Designing a minibinder for integration host factor subunit alpha

The target is the alpha subunit of integration host factor, a DNA-bending protein, from Hydrogenophaga sp. BPS33. Its site is largely helical, a hydrophobic surface bordered by charged residues.

Target sequence: MVTFMDSLEVPSLTKAMVVEVLATRMDVNTRASGELVEAFFELIQERLCSGEDVKLVGFGHFDVRKKAARVGRNPRTGEAVLISPRQVVTFSASPTLKKRLASGRTTEPTSHTS

Starting binder, 76 residues in four helices: MLSKKQKIIIIFGIIFYLIQAAIFLANGKIEEIDDEFLKELAKKYEKRNPDLPKYFSSKKAQKKYDEFLKEYKKLQ

Here is the predicted structure of the unmutated complex.
């Protein structure tokens, strides 16, 4: 049986782990921790959905790029097709975080045994 | 896909960021936050949960913050 922690639903798993670690490390109840983590992700989502960038000093920057509506063509019929507006979000880690990620042990595609 | 170590580094980065908010909340110093997003986060949290900031101001919680900072710096 594979535990839920071995399953890769990364965003949901990351949130739950942050709540638990924050509560444990600060010695606060789970509600105090959980509400802070919820507010954090909720505010990020609200900003990004509004088309606003999110800057987290010392951690990183979420950039929102809007792709305008444009006319494409249906390759099957040749008819013009409206391609709806879309938002693209990219994340750029801060220099400090980039250093930690680079030095956080190289993942080598080795060890095909044991 | 990120390695286990990279995921841990990201999680601790998030926790460190949030602990900053918790400290300002505990000390009633939200207006002193110079990170615009962190300030708005702290205001949002306090407005929604006026009874919860006190849990971050206990001596136990502040002592744990110092311990977490020591552990976090070891990951550098």
């Amino acid at each position: 049986m594979v535990t839920f922690m071995d399953s890769l639903e990364v965003p949901s798993l990351t949130k739950a782990m942050v709540v638990e670690v924050l509560a444990t490390r600060m010695d606060v109840n789970t509600r105090a921790s959980g509400e802070l983590v919820e507010a954090f992700f909720e505010l990020i989502q609200e900003r990004l959905c509004s088309g606003e960038d999110v800057k987290l000093v010392g951690f990183g920057h979420f950039d929102v790029r809007k792709k305008a509506a444009r006319v494409g063509r249906n390759p099957r019929t040749g008819e013009a097709v409206l391609i709806s507006p879309r938002q693209v979000v990219t994340f750029s880690a801060s220099p400090t975080l980039k250093k930690r990620l680079a030095s956080g042990r190289t993942t080598e595609p080795t060890s095909h045994t044991s | 896909m990120l390695s286990k170590k990279q995921k841990i580094i990201i999680i601790f980065g998030i926790i460190f960021y949030l602990i900053q908010a918790a400290i300002f909340l505990a000390n009633g110093k939200i207006e002193e936050i110079d990170d615009e997003f962190l300030k708005e986060l702290a205001k949002k949290y306090e407005k929604r949960n006026p009874d919860l900031p006190k849990y971050f101001s206990s001596k136990k919680a502040q002592k744990k913050y110092d311990e977490f900072l020591k552990e976090y710096k070891k990951l550098q």

All structures and binding effects here are computed, and however reasonable they seem, none has been measured. Each candidate carries replacements in the binder and is compared with the template, the best design so far.

What do G13D, L18I and N49R do to the starting binder? The candidate ranks better and becomes the template. In helix 1, Asp13 adds a salt bridge to target Arg100, while Ile18 keeps leucine's hydrophobic partners. Loop residue Arg49 pairs with target Glu35. The new charge pairs plausibly help, though neither is tested alone.

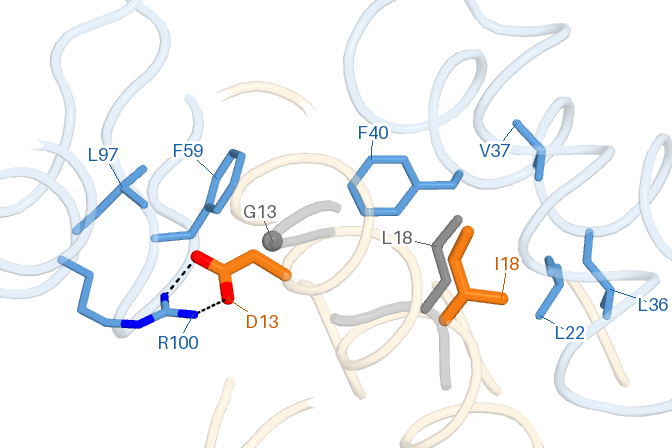
L18I and G13D near target Phe40 and Arg100, with old side chains gray, new ones orange and target residues blue. In every panel, a dashed line is a polar contact in that particular model; only those that persist from model to model count as bonds in the text.

How do Y17F and Y72W fare? Binding is predicted to be tighter, and both are kept. Phe17 gives up tyrosine's hydrogen bond to the target's Val57 backbone but adds Phe59 to its neighbors Phe40 and Leu56, a patch that seems to suit a nonpolar ring. Trp72 makes no lasting contact.

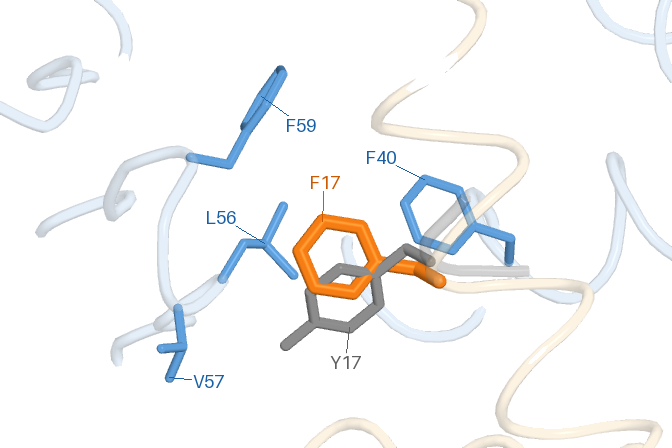
Y17F among target Phe40, Leu56, Val57 and Phe59.

What follows from I8L and L38Y? This candidate ranks worse and is dropped. Neither position, in helices 1 and 2 respectively, steadily touches the target before or after, so their contacts leave the result unexplained.

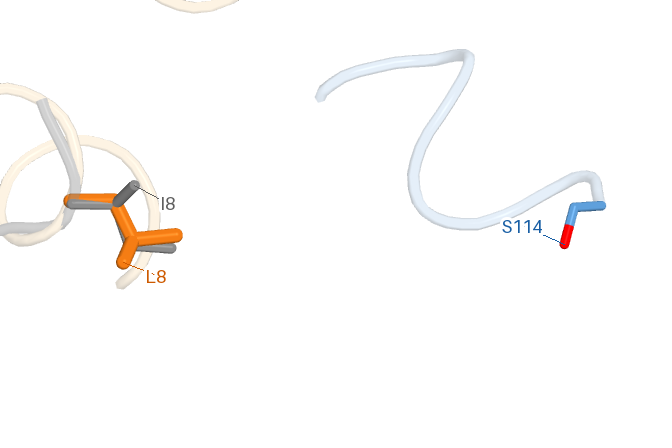
I8L, shown with target Ser114.

What about Q6N with F56V? By the model, binding is far less likely, and the template stays. Gln6 had hydrogen-bonded to the backbone of target Leu101, and Phe56 in helix 3 had covered target Met26 and Leu36. Shorter side chains may loosen both regions, but the candidate cannot be placed reliably.

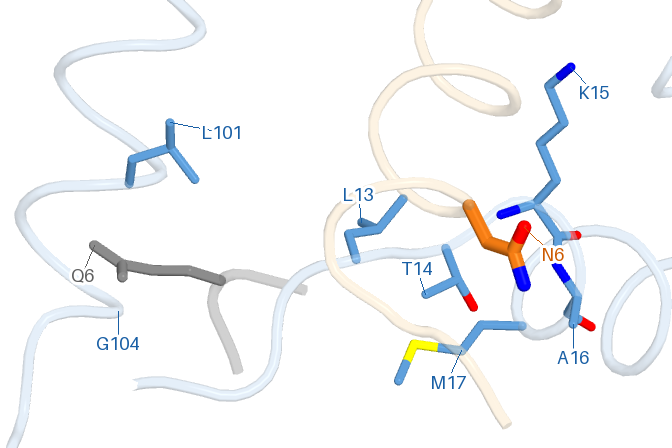
Q6N laid onto the template's pose, near target Leu101 and Gly104.

How does the binder respond to D13Q, I14D and K60N? It ranks far worse, so none is kept. Its placement is uncertain, but the replacements remove the charges that paired with target Arg100 and Asp27. They also put a carboxylate where Ile14 met target Val18, Phe40 and Phe41, probably a costly place to bury charge.

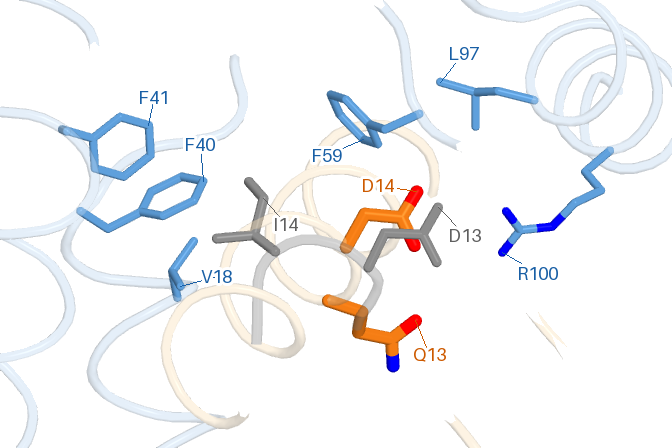
I14D and D13Q laid onto the template's pose, near target Val18, Phe40 and Arg100.

Where do Y55F and E71R leave the design? It ranks about the same, and the template stands. Phe55 loses a hydrogen bond to the target's Met26 backbone but touches Val28 and Ala32. In helix 4, Arg71 turns a salt bridge with target Arg25 into a meeting of like charges. Neither polar link appears essential.

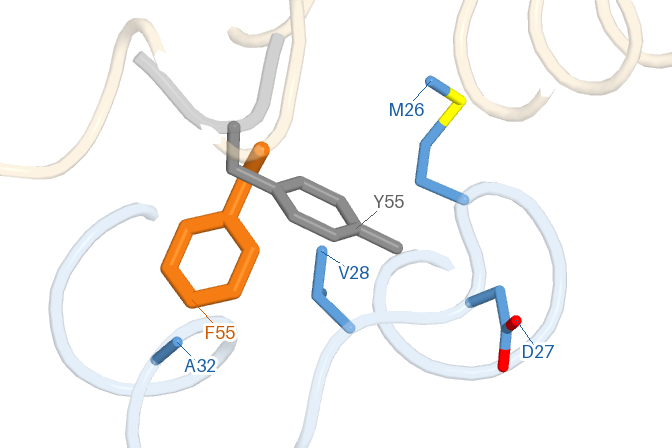
Y55F beside target Met26, Val28 and Ala32.

What happens with K44R and R48K in helix 2? Predicted binding is essentially unchanged, and neither is adopted. Arg44 keeps the bridge to target Glu46 but loses Glu42, while Lys48 only grazes the target's Glu38 and Glu42, which arginine had bridged. This acidic edge seems tolerant of how its charges are paired.

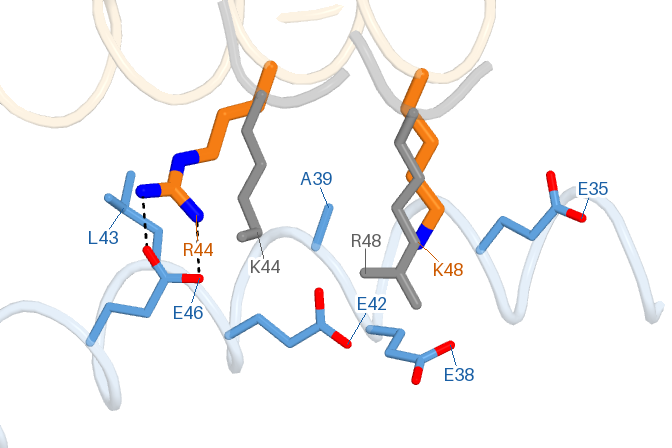
K44R and R48K facing target Glu38, Glu42 and Glu46.

Do E36A and Q76N change anything? The ranking barely moves, so the template is retained. Ala36 gives up only a faint contact with target Arg47. The binder's terminal Asn76 gains a hydrogen bond to target Arg100, without evident net benefit.

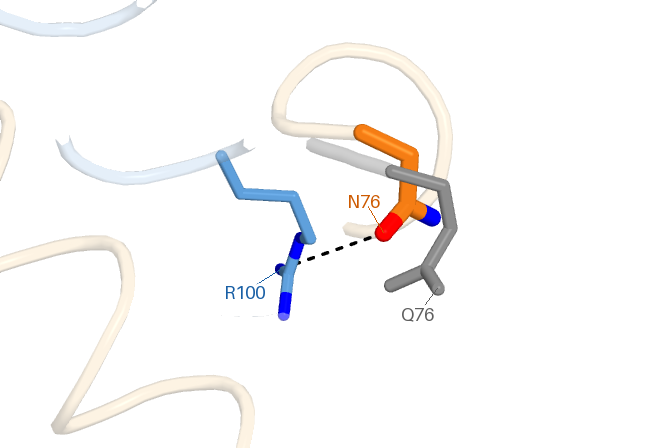
Q76N near target Arg100.

What comes of Y45L and Y65F? The candidate is predicted to bind more tightly and becomes the template. Leu45 in helix 2 stays against target Leu36 without tyrosine's backbone hydrogen bond, and Phe65 in helix 4 settles onto target Met26, previously just brushed. Nonpolar side chains may suit these partners better, though binder Glu36 also gains a bridge to target Arg47.

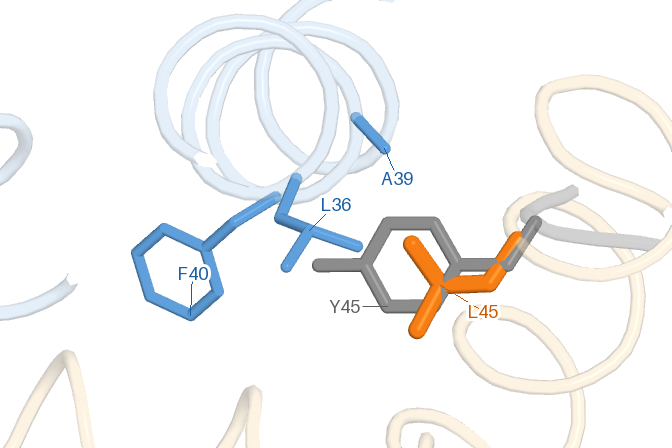
Y45L beside target Leu36, Ala39 and Phe40.

How does helix 1 take Q6D, I9Y and I15F? The result ranks far worse and is discarded. Asp6 loses the hydrogen bond to the target's Leu101 and contact with Gly104 and Arg105. Tyr9 slips off target Leu101, while Phe15 extends to target Arg25. A looser hold around Leu101 may be responsible.

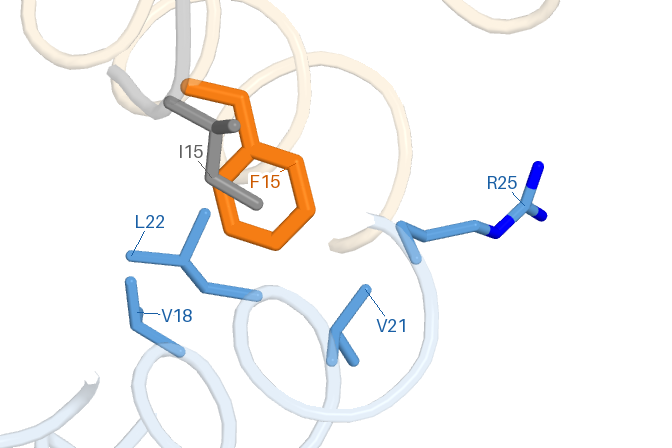
I15F against target Val18, Val21, Leu22 and Arg25.

And Q6N with I15Y? Weaker binding is predicted, leaving the template in place. Asn6 preserves the hydrogen bond to the target's Leu101 but no longer reaches Gly104 or Arg105, and Tyr15 loses target Val18. Glutamine's length, isoleucine's compact shape or both may matter.

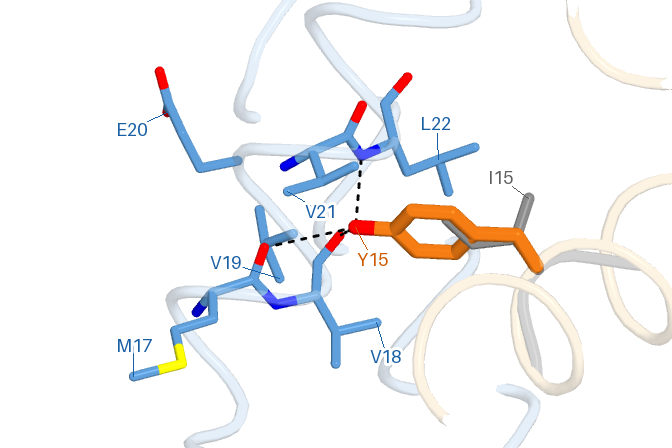
I15Y near target Val18, Val21 and Leu22.

What is the effect of F17R and I19V? The model finds binding less likely, and both are set aside. Like the original tyrosine, Arg17 bonds to the target's Val57 backbone and misses Phe59. The smaller Val19 keeps target Met26 but loses Leu22. Reduced hydrophobic coverage is a reasonable explanation.

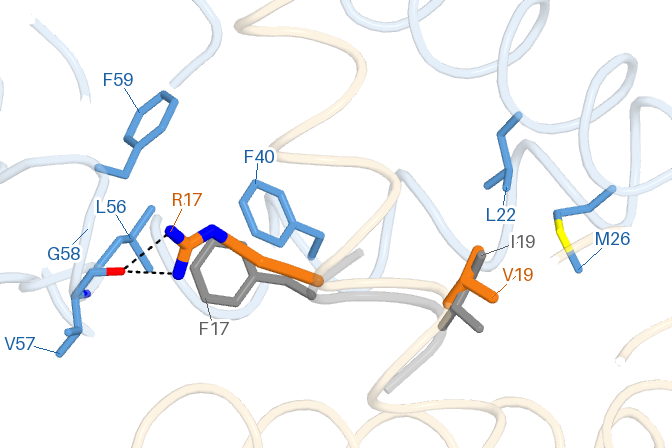
F17R and I19V with target Leu22, Met26, Val57 and Phe59.

How do F37Y and L41V in helix 2 compare? They rank far worse and are not kept. Tyr37 retains its hydrophobic neighbors and adds hydrogen bonds to the backbone of target Phe40 and Ile44, while Val41 loses target Ala39. Burying a hydroxyl may cost more than those bonds repay, or valine may leave a gap.

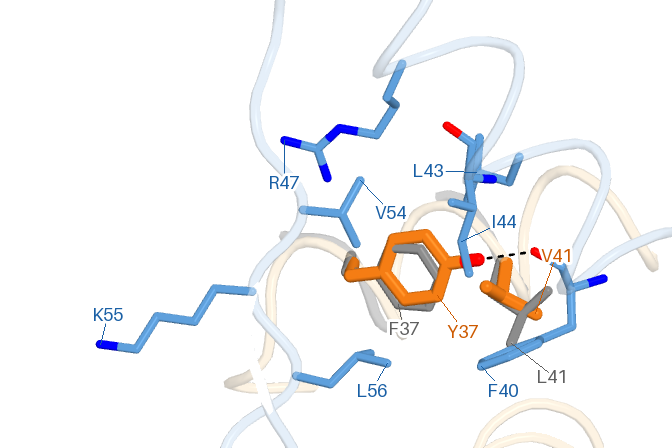
F37Y and L41V among target Phe40, Leu43, Ile44 and Leu56.

What do K64R and Q76A bring? The candidate ranks worse, so the template holds. Arg64 stays on target Met26 and adds a salt bridge to Asp27, and Ala76 rests against target Arg100. Although binder Glu71 loses some contact with target Arg25, the contacts offer no clear explanation.

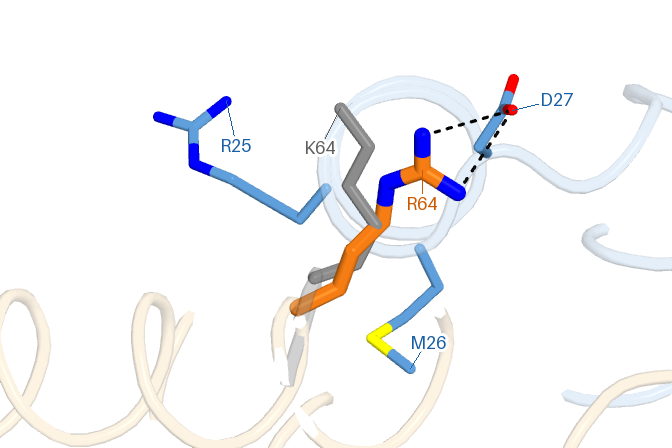
K64R beside target Arg25, Met26 and Asp27.

What if the replacements are Q6F and K64Y? This design is predicted to bind more weakly and is dropped. Phe6 still touches the target's Leu101, but its ring cannot make glutamine's hydrogen bond, and it loses Gly104 and Arg105. That may outweigh the contact Tyr64 gains with target Asp27.

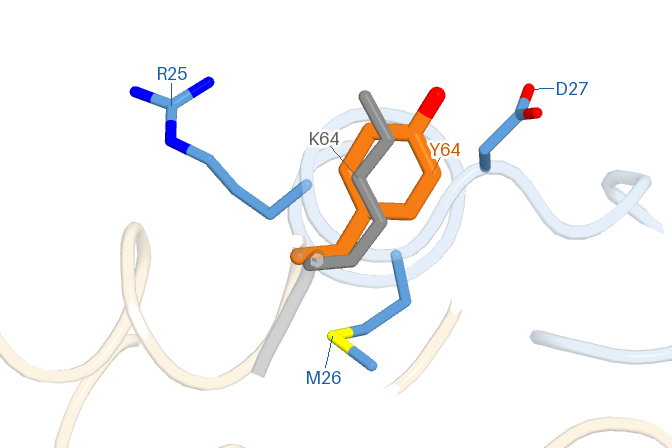
K64Y beside target Arg25, Met26 and Asp27.

Where do Q6S, I8L and I9A land? They rank far worse than the template, which remains. Ser6 bonds to the backbone of target Gly104 instead of Leu101, and binder Leu8 shifts from target Leu8 to Val21. Binder Ala9 and Ile10 also lose target Leu101, again suggesting that it needs covering.

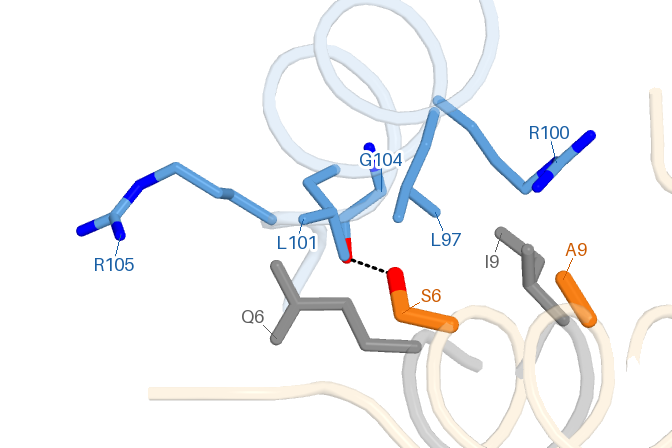
Q6S and I9A near target Arg100, Leu101 and Gly104.

What results from F12Y and F17H? Binding becomes less likely by the model, and neither carries forward. Tyr12 keeps target Val21 and adds a hydrogen bond to Arg25. His17 trades target Phe59 for the Val57 backbone bond, an exchange that also accompanies poorer rankings with tyrosine and arginine.

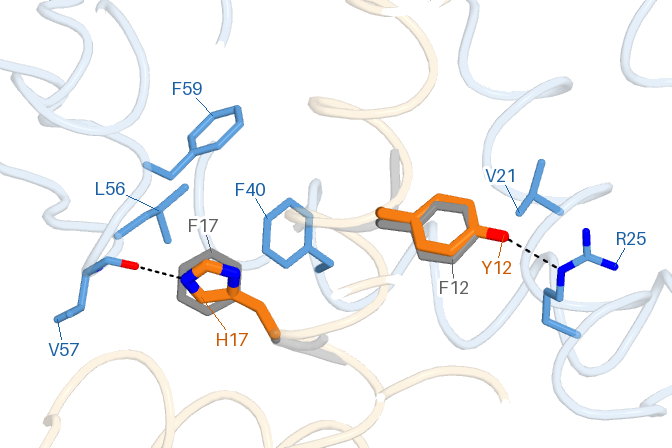
F17H and F12Y with target Val21, Arg25, Val57 and Phe59.

How do L2W, I14V and I15F perform? Predicted binding is far weaker, and the template is unchanged. Trp2 finds target Val10, and Val14 keeps target Val18 and Phe40. Phe15 leaves target Val18 and reaches Arg25 and Met26, so its ring may fit poorly, though its effect is not isolated.

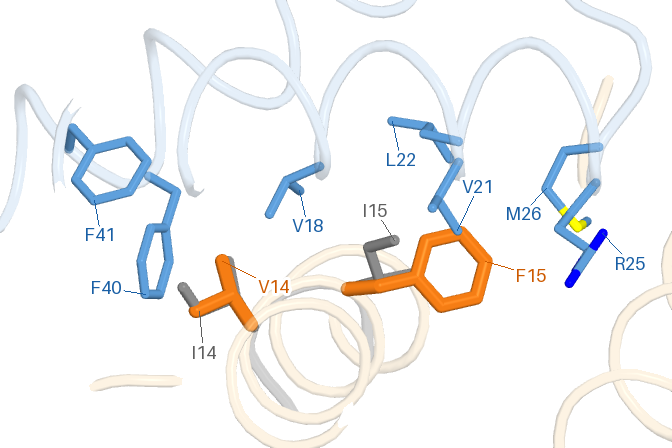
I15F and I14V near target Val18, Arg25, Met26 and Phe40.

The best design overall carries G13D, Y17F, L18I, Y45L, N49R, Y65F and Y72W. It ranks far better than the start, with a confidently predicted interface.

Its sequence: MLSKKQKIIIIFDIIFFIIQAAIFLANGKIEEIDDEFLKELAKKLEKRRPDLPKYFSSKKAQKKFDEFLKEWKKLQ

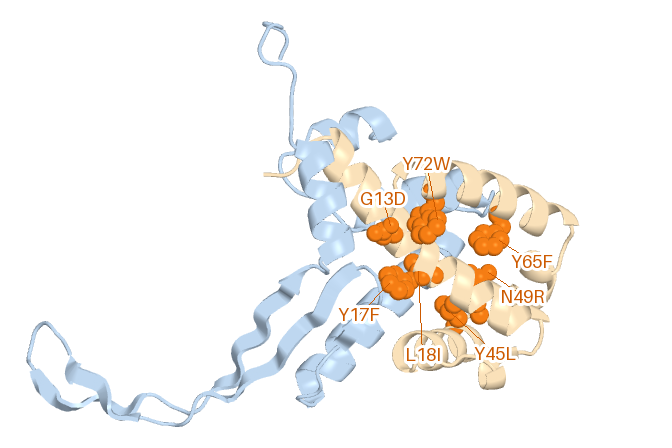
The final complex, target pale blue and binder pale orange, with side chains that differ from the start as orange spheres.

For this target, the predictions favor a hydrophobic face on binder helix 1: isoleucines at 14, 15, 18 and 19, and Phe17 against target Phe40, Leu56 and Phe59. Binder Phe37, Leu41, Leu45, Phe56 and Phe65 extend that surface, while Gln6 and Ile9 cover target Leu101. At the rim, the favored design pairs Asp13 with target Arg100 and Arg49 with target Glu35, whereas binder positions 44, 48 and 71 appear more forgiving.

Because replacements come in groups, each preference is an inference. The predictions argue against replacing Gln6, putting an aromatic ring at 15, shrinking the hydrophobic side chains at the interface, or placing polar groups at 14, 17 or 37, even where they gain a hydrogen bond.